The starting design was a 67-residue minibinder that laid two helices across the β-strands of its target, an FxLYD domain-containing protein from Burkholderia gladioli.

Target sequence: MKKIALTILSALAASSAWAQTPPGSTALAISNLTLDASAATGLPTVNGLATNTTNATLHYAAIVFNVYDGNGDLLGNTIAVASNVSPGDRWKFSAPVPYQTAQSIKAVRIDAN

Starting binder sequence: SEFAEFLRRLRRLMIRLLDEARRRAEEGDRRRFREEEEFVEELLEAFSLYQTVARGGPEAARAFLRQ

Predicted structure:
């Protein structure tokens, strides 16, 4: 509890620039990627499948998506996360898109280890 | 909205933690095993919070903020 609360406060105050990180791991193969209308939260949702193509369990997995408006301008990002993705598993991900005017998304970063 | 802003802040936290995870991996075996295990636990706790809030919507976010 204490460590999480302190970390959350620090991150809420922080301004991180997008680092020079390239598209990351090839451990996840993404398919069926869609941007769907408002869910119960009132925000668009990104949905899809990510398959662990390795022979190892991924203790953590994350996919970062750039989010664009109807003019193709970048609004920001969203992220889908999971833990303990076994070899060969298909992770059915769903992430809220915290931008009402989102019209398209693109996967731009994968972190898996 | 306030909910959307809260989600954007949680996303920033998780990206910072993922960036730190990359830095630790680049250091290789210089860190003690216990310190790495503790960091991964922190990352997964943040994941769990994000998933709970994302699934539960504004009501879940308000409940977390009240504690």
């Amino acid at each position: 509890m204490k460590k999480i609360a302190l970390t959350i406060l620090s991150a809420l105050a922080a301004s991180s620039a997008w680092a020079q990180t390239p598209p990351g791991s090839t451990a996840l193969a993404i398919s069926n990627l869609t941007l769907d209308a408002s869910a119960a939260t009132g925000l668009p949702t990104v949905n899809g499948l990510a398959t662990n193509t390795t022979n190892a369990t991924l203790h953590y997995a994350a996919i970062v998506f750039n989010v664009y408006d109807g003019n193709g301008d970048l609004l920001g990002n969203t992220i889908a996360v999971a833990s303990n993705v076994s070899p060969g598993d298909r992770w059915k991900f769903s992430a809220p898109v915290p931008y009402q005017t989102a019209q398209s998304i693109k996967a731009v970063r994968i972190d898996a280890n | 909205s306030e909910f959307a802003e809260f989600l954007r802040r949680l996303r920033r936290l998780m990206i910072r933690l993922l960036d730190e995870a990359r830095r630790r991996a680049e250091e290789g075996d210089r860190r003690r095993f216990r310190e790495e295990e503790e960091f991964v636990e922190e990352l997964l706790e943040a994941f769990s919070l994000y998933q709970t809030v994302a699934r539960g919507g504004p009501e879940a976010a308000r409940a977390f903020l009240r504690q």

At one end of the site, binder Phe3, Ala4, Leu7 and Arg8 covered target Thr41, Leu43, Pro96, Pro98 and Tyr99. At the other, binder Asp19 and Arg22 formed salt bridges with target Arg109 and Asp111, beside binder Leu18. The second helix ran over target Tyr60, Val81 and Ile79.

All structures and effects on binding were computed, not measured, and may be mistaken. Each candidate was made from the best design so far, called the reference, and compared with it.

The first candidate changed arginine 8 to glutamate and leucine 18 to methionine. The predicted outcome was a large decline in binding. Binder Arg8 had hydrogen-bonded to the backbone of target Pro98 and rested against Tyr99, whereas glutamate only grazed Tyr99. Binder Met18 traded target Tyr60 for Arg109, and the pose shifted. Either edit could have been responsible.

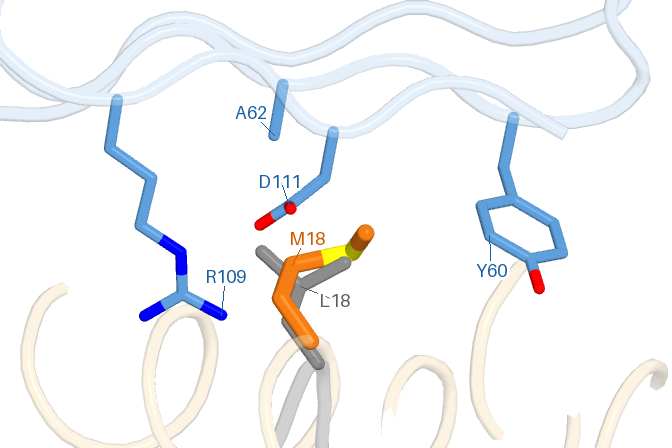
Leucine 18 (gray) to methionine (orange) among target Tyr60, Ala62, Arg109 and Asp111 (blue), with the old binder laid onto the new pose. These views use one predicted model apiece and draw its polar contacts as dashes; only those that persist from model to model count as bonds in the text.

Relative to the reference, arginine 16 to serine, leucine 44 to asparagine, glutamate 45 to tryptophan and glutamine 51 to methionine made the modelled interaction weaker. Binder Asn44 left target Tyr60 and hydrogen-bonded to Ser83 and the His59 backbone, while binder Met51 could not keep the bond to the backbone of target Val81. The new polar contacts may not have repaid those losses.

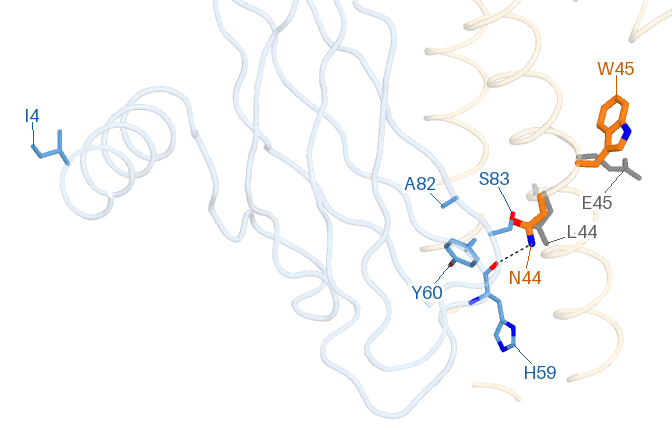
Leucine 44 to asparagine and glutamate 45 to tryptophan, with target His59, Tyr60 and Ser83.

With leucine 7 changed to phenylalanine, leucine 13 to tryptophan, leucine 17 to valine and glutamate 38 to aspartate, binding was expected to be much poorer. Only position 7 steadily touched the target, moving from Pro96 to Pro98. The binder shifted and its Arg8 lost the backbone hydrogen bond, perhaps through crowding by the new ring or altered packing between the helices.

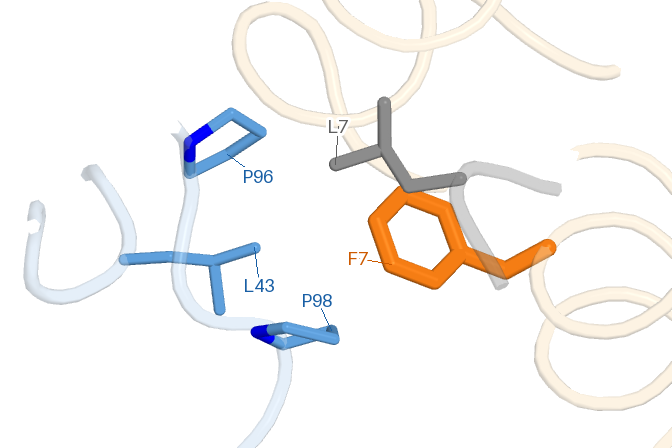
Leucine 7 to phenylalanine, with target Leu43, Pro96 and Pro98.

When the binder carried arginine 22 to tyrosine and glutamine 67 to histidine, its predicted affinity fell sharply. Binder Arg22 had paired with target Asp111 and hydrogen-bonded to Thr21. Neither new residue found a lasting partner and the pose moved, suggesting that the charge pair helped to position the helix.

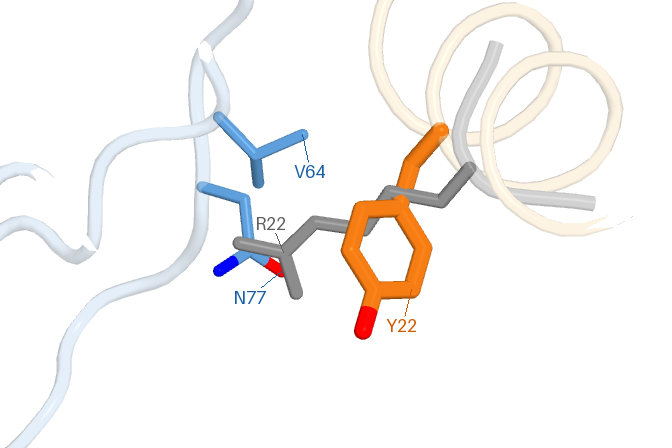
Arginine 22 to tyrosine, with target Val64 and Asn77 and the old binder laid onto the new pose.

Changing arginine 22 to leucine and leucine 43 to valine seemed to hurt modelled binding badly. No reliable pose emerged, so only the old contacts offered clues. Leucine could not form the salt bridge to target Asp111, and the shorter valine may have fallen short of target Tyr60.

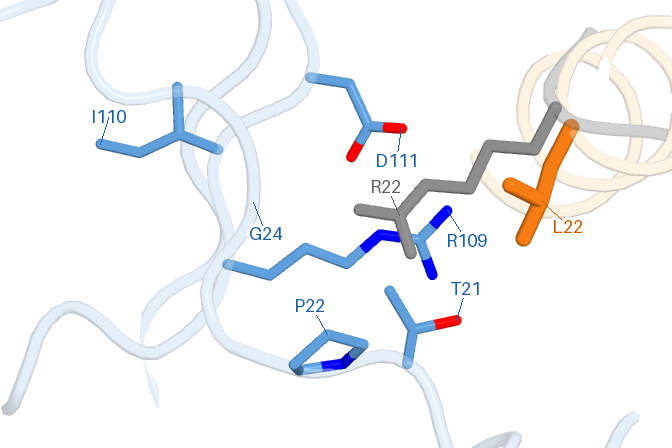
Arginine 22 to leucine, laid onto the earlier pose, with target Thr21, Arg109 and Asp111.

The next edits were arginine 8 to methionine, arginine 16 to tryptophan, arginine 22 to histidine and glycine 57 to serine. The computed outcome was a steep decline. Binder Met8 still lay against target Pro98 and Tyr99 but lacked the hydrogen bond, and binder His22 merely brushed target Pro23. Bulk alone apparently did not replace arginine's polar contacts.

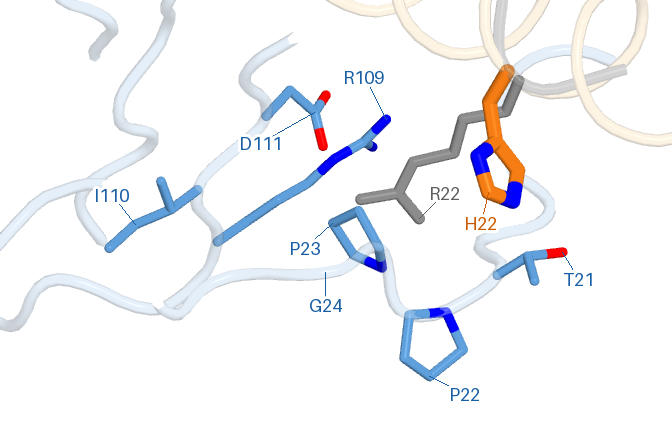
Arginine 22 to histidine, with target Thr21, Pro23, Arg109 and Asp111.

Compared with the reference, phenylalanine 47 to leucine and glycine 57 to alanine made the predicted interaction far weaker. Binder Leu47 kept target Tyr60 and Val81 but lost Ala82, and binder position 57 lost a faint contact with target Thr41. These small differences did not explain so large a drop.

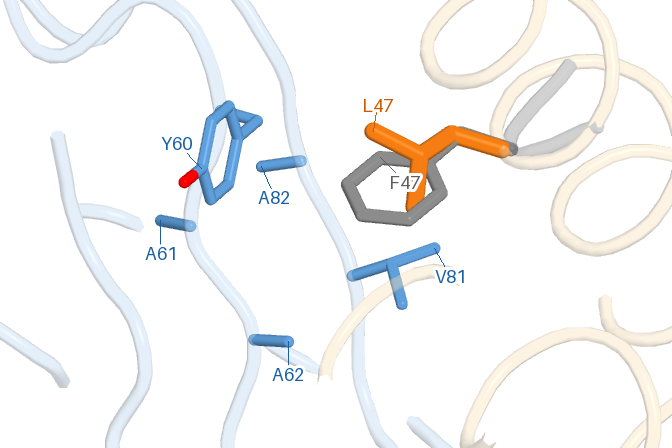
Phenylalanine 47 to leucine, with target Tyr60, Val81 and Ala82.

With alanine 4 changed to serine, arginine 16 to histidine, glutamate 45 to aspartate and glutamine 51 to methionine, binding was expected to be comparable. Binder Met51 moved from target Val81 to Pro96, and the shifted second helix gained packing against target Tyr60, Val81 and Ala82. Binder Ser4, Leu7 and Arg11 lost contacts, plausibly cancelling the gains. The starting design remained the reference.

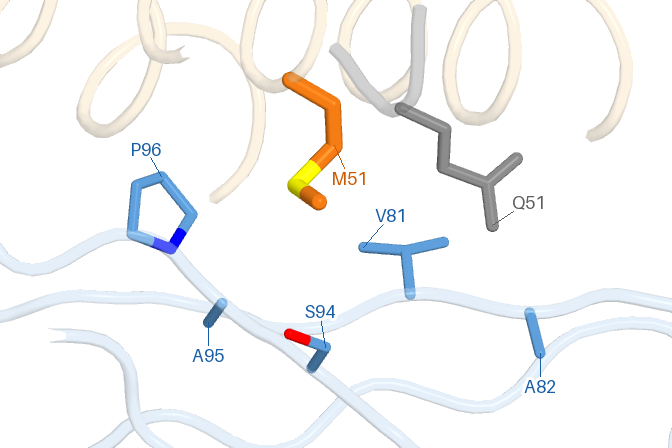
Glutamine 51 to methionine, with target Val81 and Pro96.

When the binder carried methionine 14 to alanine and glutamine 51 to asparagine, its predicted affinity rose. Binder Asn51 kept the hydrogen bond to the backbone of target Val81 with a shorter side chain, which may have cost less flexibility to hold in place. Binder Ala14 gave up most of methionine's packing against target Ile79 and Val81, so added contact did not explain the gain. Both edits entered the reference.

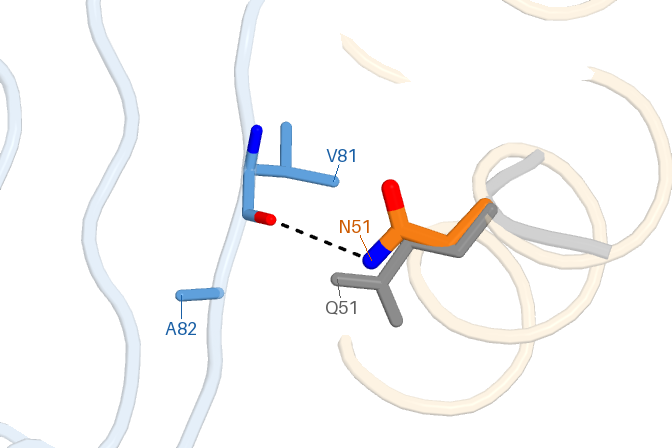
Glutamine 51 to asparagine, with target Val81 and Ala82.

Changing phenylalanine 3 to tryptophan and alanine 25 to isoleucine appeared to do great harm to computed binding. Binder Trp3 reached target Thr41 as well as Leu43, and binder Ile25 newly met target Asn113. The contacts left the decline unexplained: touching more of the target was no guarantee of improvement.

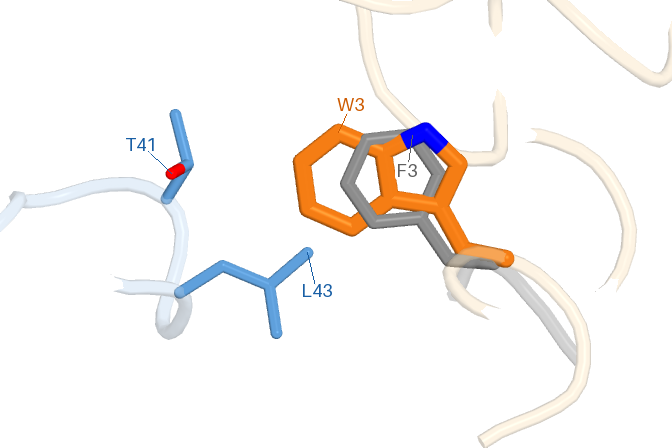
Phenylalanine 3 to tryptophan, with target Thr41 and Leu43.

Another candidate changed arginine 11 to lysine, isoleucine 15 to valine, leucine 18 to arginine and phenylalanine 47 to alanine. The predicted result was a severe decline, with no dependable placement on the target. Binder Leu18 and Phe47 had both leaned on target Tyr60. Charging one while truncating the other may have disrupted that hydrophobic patch.

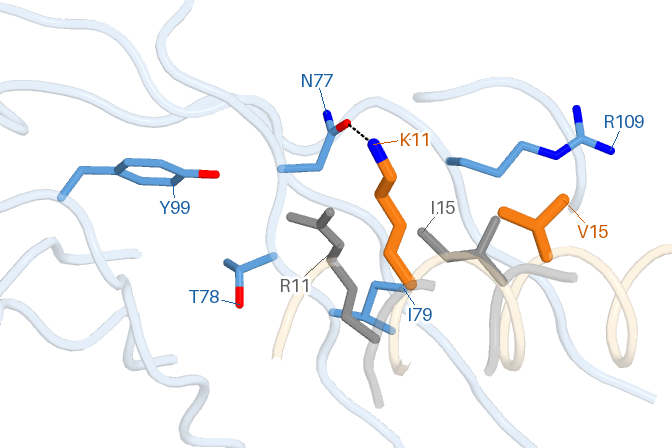
Arginine 11 to lysine and isoleucine 15 to valine, with target Asn77, Ile79 and Tyr99.

Against the reference, aspartate 19 to glutamine and leucine 43 to isoleucine made the modelled interaction much weaker, and the pose became uncertain. Neutral glutamine could not reproduce the salt bridge to target Arg109, possibly leaving that residue's repulsion of binder Arg22 unbalanced. Branched isoleucine may also have fitted target Tyr60 less well.

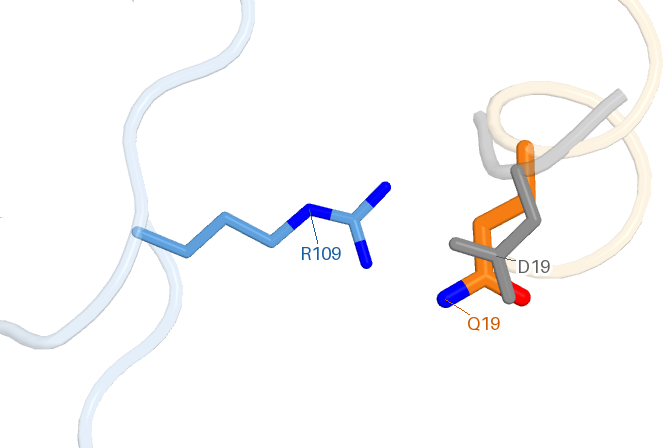
Aspartate 19 to glutamine, laid onto the earlier pose, with target Arg109.

With leucine 44 changed to asparagine and asparagine 51 to isoleucine, binding was expected to be far poorer. Binder Asn44 again exchanged packing against target Tyr60 for hydrogen bonds to His59 and Ser83. Binder Ile51 touched target Val81 but could not bond to its backbone. This echoed the second candidate, although neither separated the two positions.

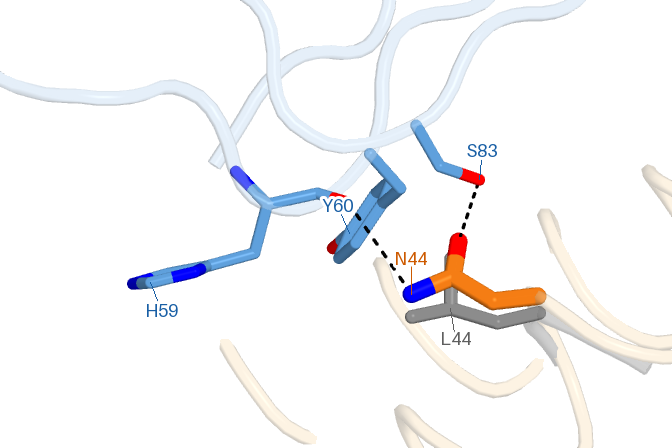
Leucine 44 to asparagine, with target His59, Tyr60 and Ser83.

When the binder carried arginine 8 to leucine, leucine 18 to valine, arginine 22 to methionine and phenylalanine 47 to valine, its computed affinity dropped steeply. No convincing pose remained. Removing the side chains that bonded to target Pro98 and Asp111 probably loosened both ends of the first helix.

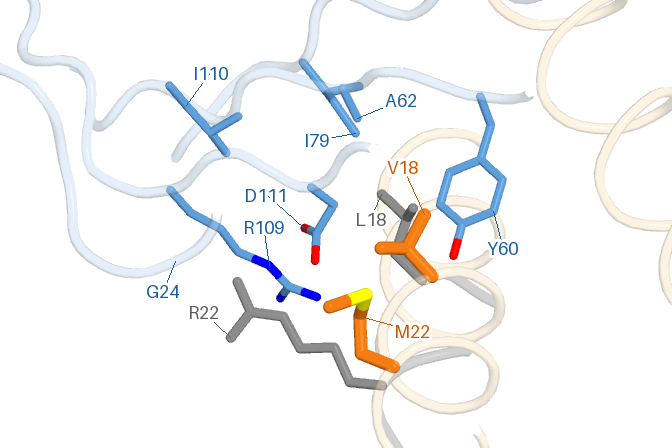
Arginine 22 to methionine and leucine 18 to valine, laid onto the earlier pose, with target Tyr60, Arg109 and Asp111.

Changing arginine 11 to alanine, alanine 21 to valine, phenylalanine 33 to leucine and phenylalanine 47 to serine seemed to help predicted binding. Binder Val21 pressed against target Tyr60, which alanine had only skimmed. Binder Ala11 gave up hydrogen bonds to target Asn77 and Tyr99, binder Ser47 kept only target Val81, and binder Leu33 stayed off the interface. The smaller side chains may have let the helices settle differently, since the pose shifted and binder Ala14 now sat against target Ile79. No edit could be credited alone, and all four entered the reference.

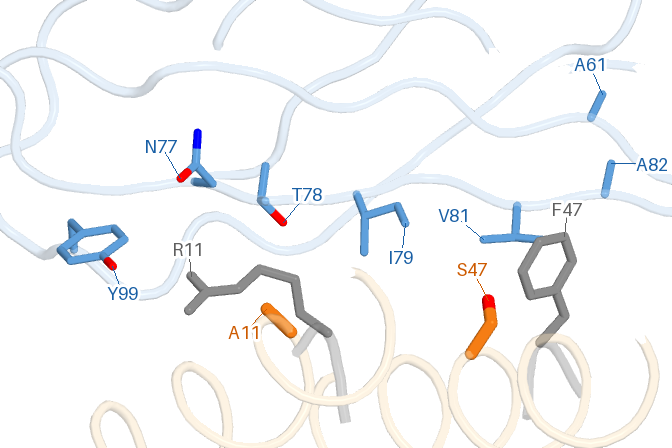
Arginine 11 to alanine and phenylalanine 47 to serine, with target Asn77, Ile79, Val81 and Tyr99.

Leucine 18 was then changed to proline and glutamate 37 to arginine. The modelled outcome was a large decline. Binder Pro18 met target Tyr60 instead of Ala62, Arg109 and Asp111, and binder Arg37 lost glutamate's hydrogen bond to target His59. Proline lacks the backbone hydrogen that a helix needs, which may have contributed to the accompanying shift in pose.

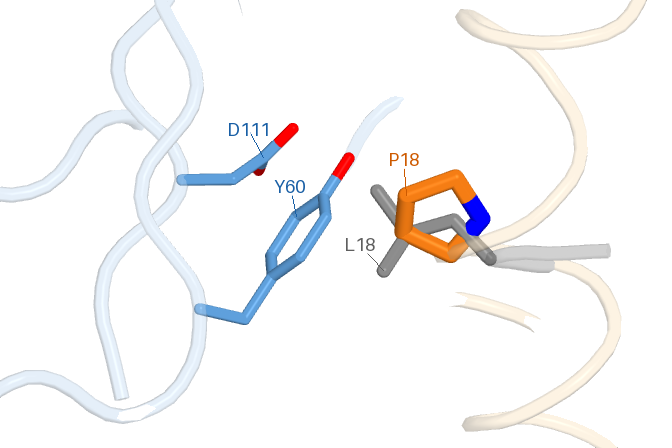
Leucine 18 to proline, with target Tyr60 and Asp111 and the old binder laid onto the new pose.

Relative to the reference, arginine 22 to lysine, glutamate 36 to lysine, leucine 43 to alanine and serine 47 to lysine made the predicted interaction far weaker, leaving the pose unresolved. Binder Leu43 and Ser47 had covered target Val81, an unpromising neighbour for a charge. Binder Lys22 stayed positive but may have paired less well with target Asp111.

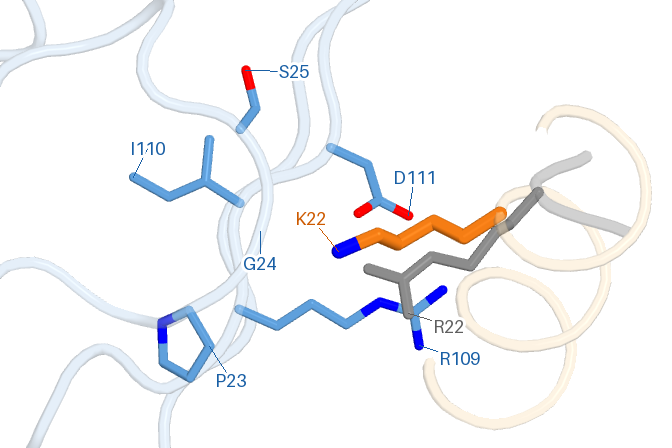
Arginine 22 to lysine, laid onto the earlier pose, with target Arg109 and Asp111.

With alanine 4 changed to methionine, leucine 18 to tyrosine, glutamate 37 to glutamine and alanine 54 to valine, binding was expected to be much poorer. The binder could not be placed reliably. Its alanines had sat against target Leu43 and Pro96, and its Leu18 against target Ala62, so larger replacements may have lacked room.

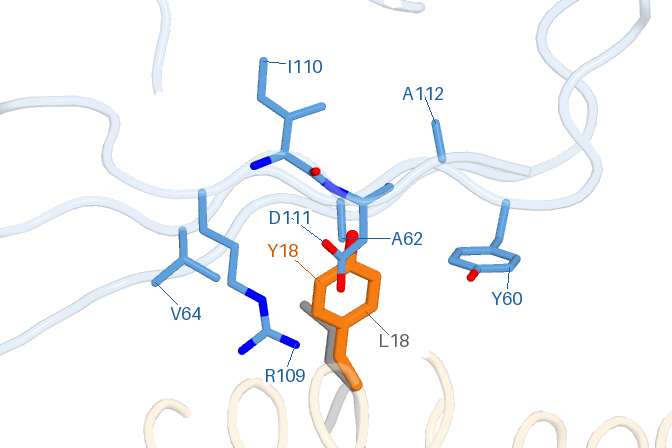
Leucine 18 to tyrosine, laid onto the earlier pose, with target Ala62, Arg109 and Asp111.

When the binder carried phenylalanine 3 to proline, alanine 4 to proline, arginine 8 to lysine and leucine 44 to asparagine, its predicted affinity fell heavily, and no trustworthy pose was found. Consecutive prolines may have distorted the helical turn facing target Thr41 and Leu43, while lysine may have missed the backbone of target Pro98.

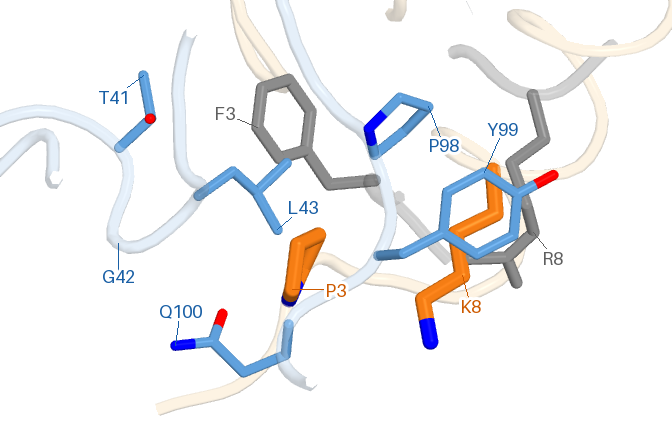
Arginine 8 to lysine and phenylalanine 3 to proline, laid onto the earlier pose, with target Thr41, Leu43, Pro98 and Tyr99.

The best design was the fifteenth candidate, which was predicted to bind far better than the start and had a confidently modelled interface. It combined arginine 11 to alanine, methionine 14 to alanine, alanine 21 to valine, phenylalanine 33 to leucine, phenylalanine 47 to serine and glutamine 51 to asparagine.

Final binder sequence: SEFAEFLRRLARLAIRLLDEVRRRAEEGDRRRLREEEEFVEELLEASSLYNTVARGGPEAARAFLRQ

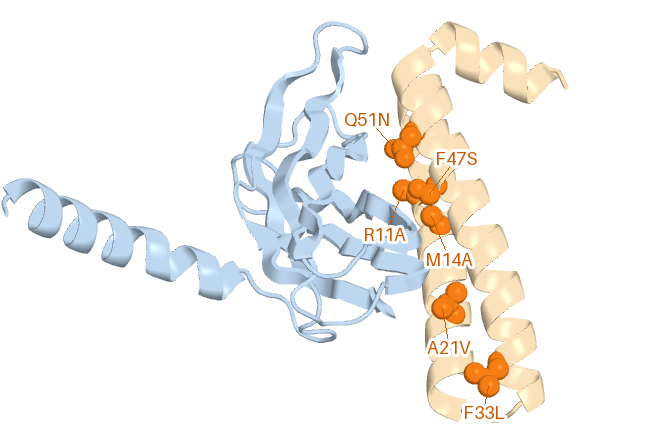
The final complex, with the target pale blue, the binder pale orange and side chains that differ from the start as orange spheres.

Because edits always came in groups, the preferences at single positions remained inferences. The predictions favored a first helix held by polar contacts at both ends: binder Arg8 at the backbone of target Pro98, and binder Asp19 and Arg22 opposite target Arg109 and Asp111. Between these, they favored small side chains at binder positions 11, 14 and 47, over target Ile79 and Val81, although shrinking position 47 succeeded only as serine and with its companion edits.

Around that centre, the favored design used moderate hydrophobic side chains, with binder Leu18 on target Ala62, binder Val21 and Val40 on target Tyr60, and binder Leu43 on target Val81. Binder Phe3, Ala4, Leu7, Tyr50 and Ala54 covered the patch around target Leu43, Pro96 and Pro98. The design also kept Leu44, a short amide at position 51, and Glu37 bonded to target His59. The predictions disfavored candidates that replaced the charged anchors or Leu18, put proline into a helix, or added bulk at binder positions 3, 4, 7 and 54.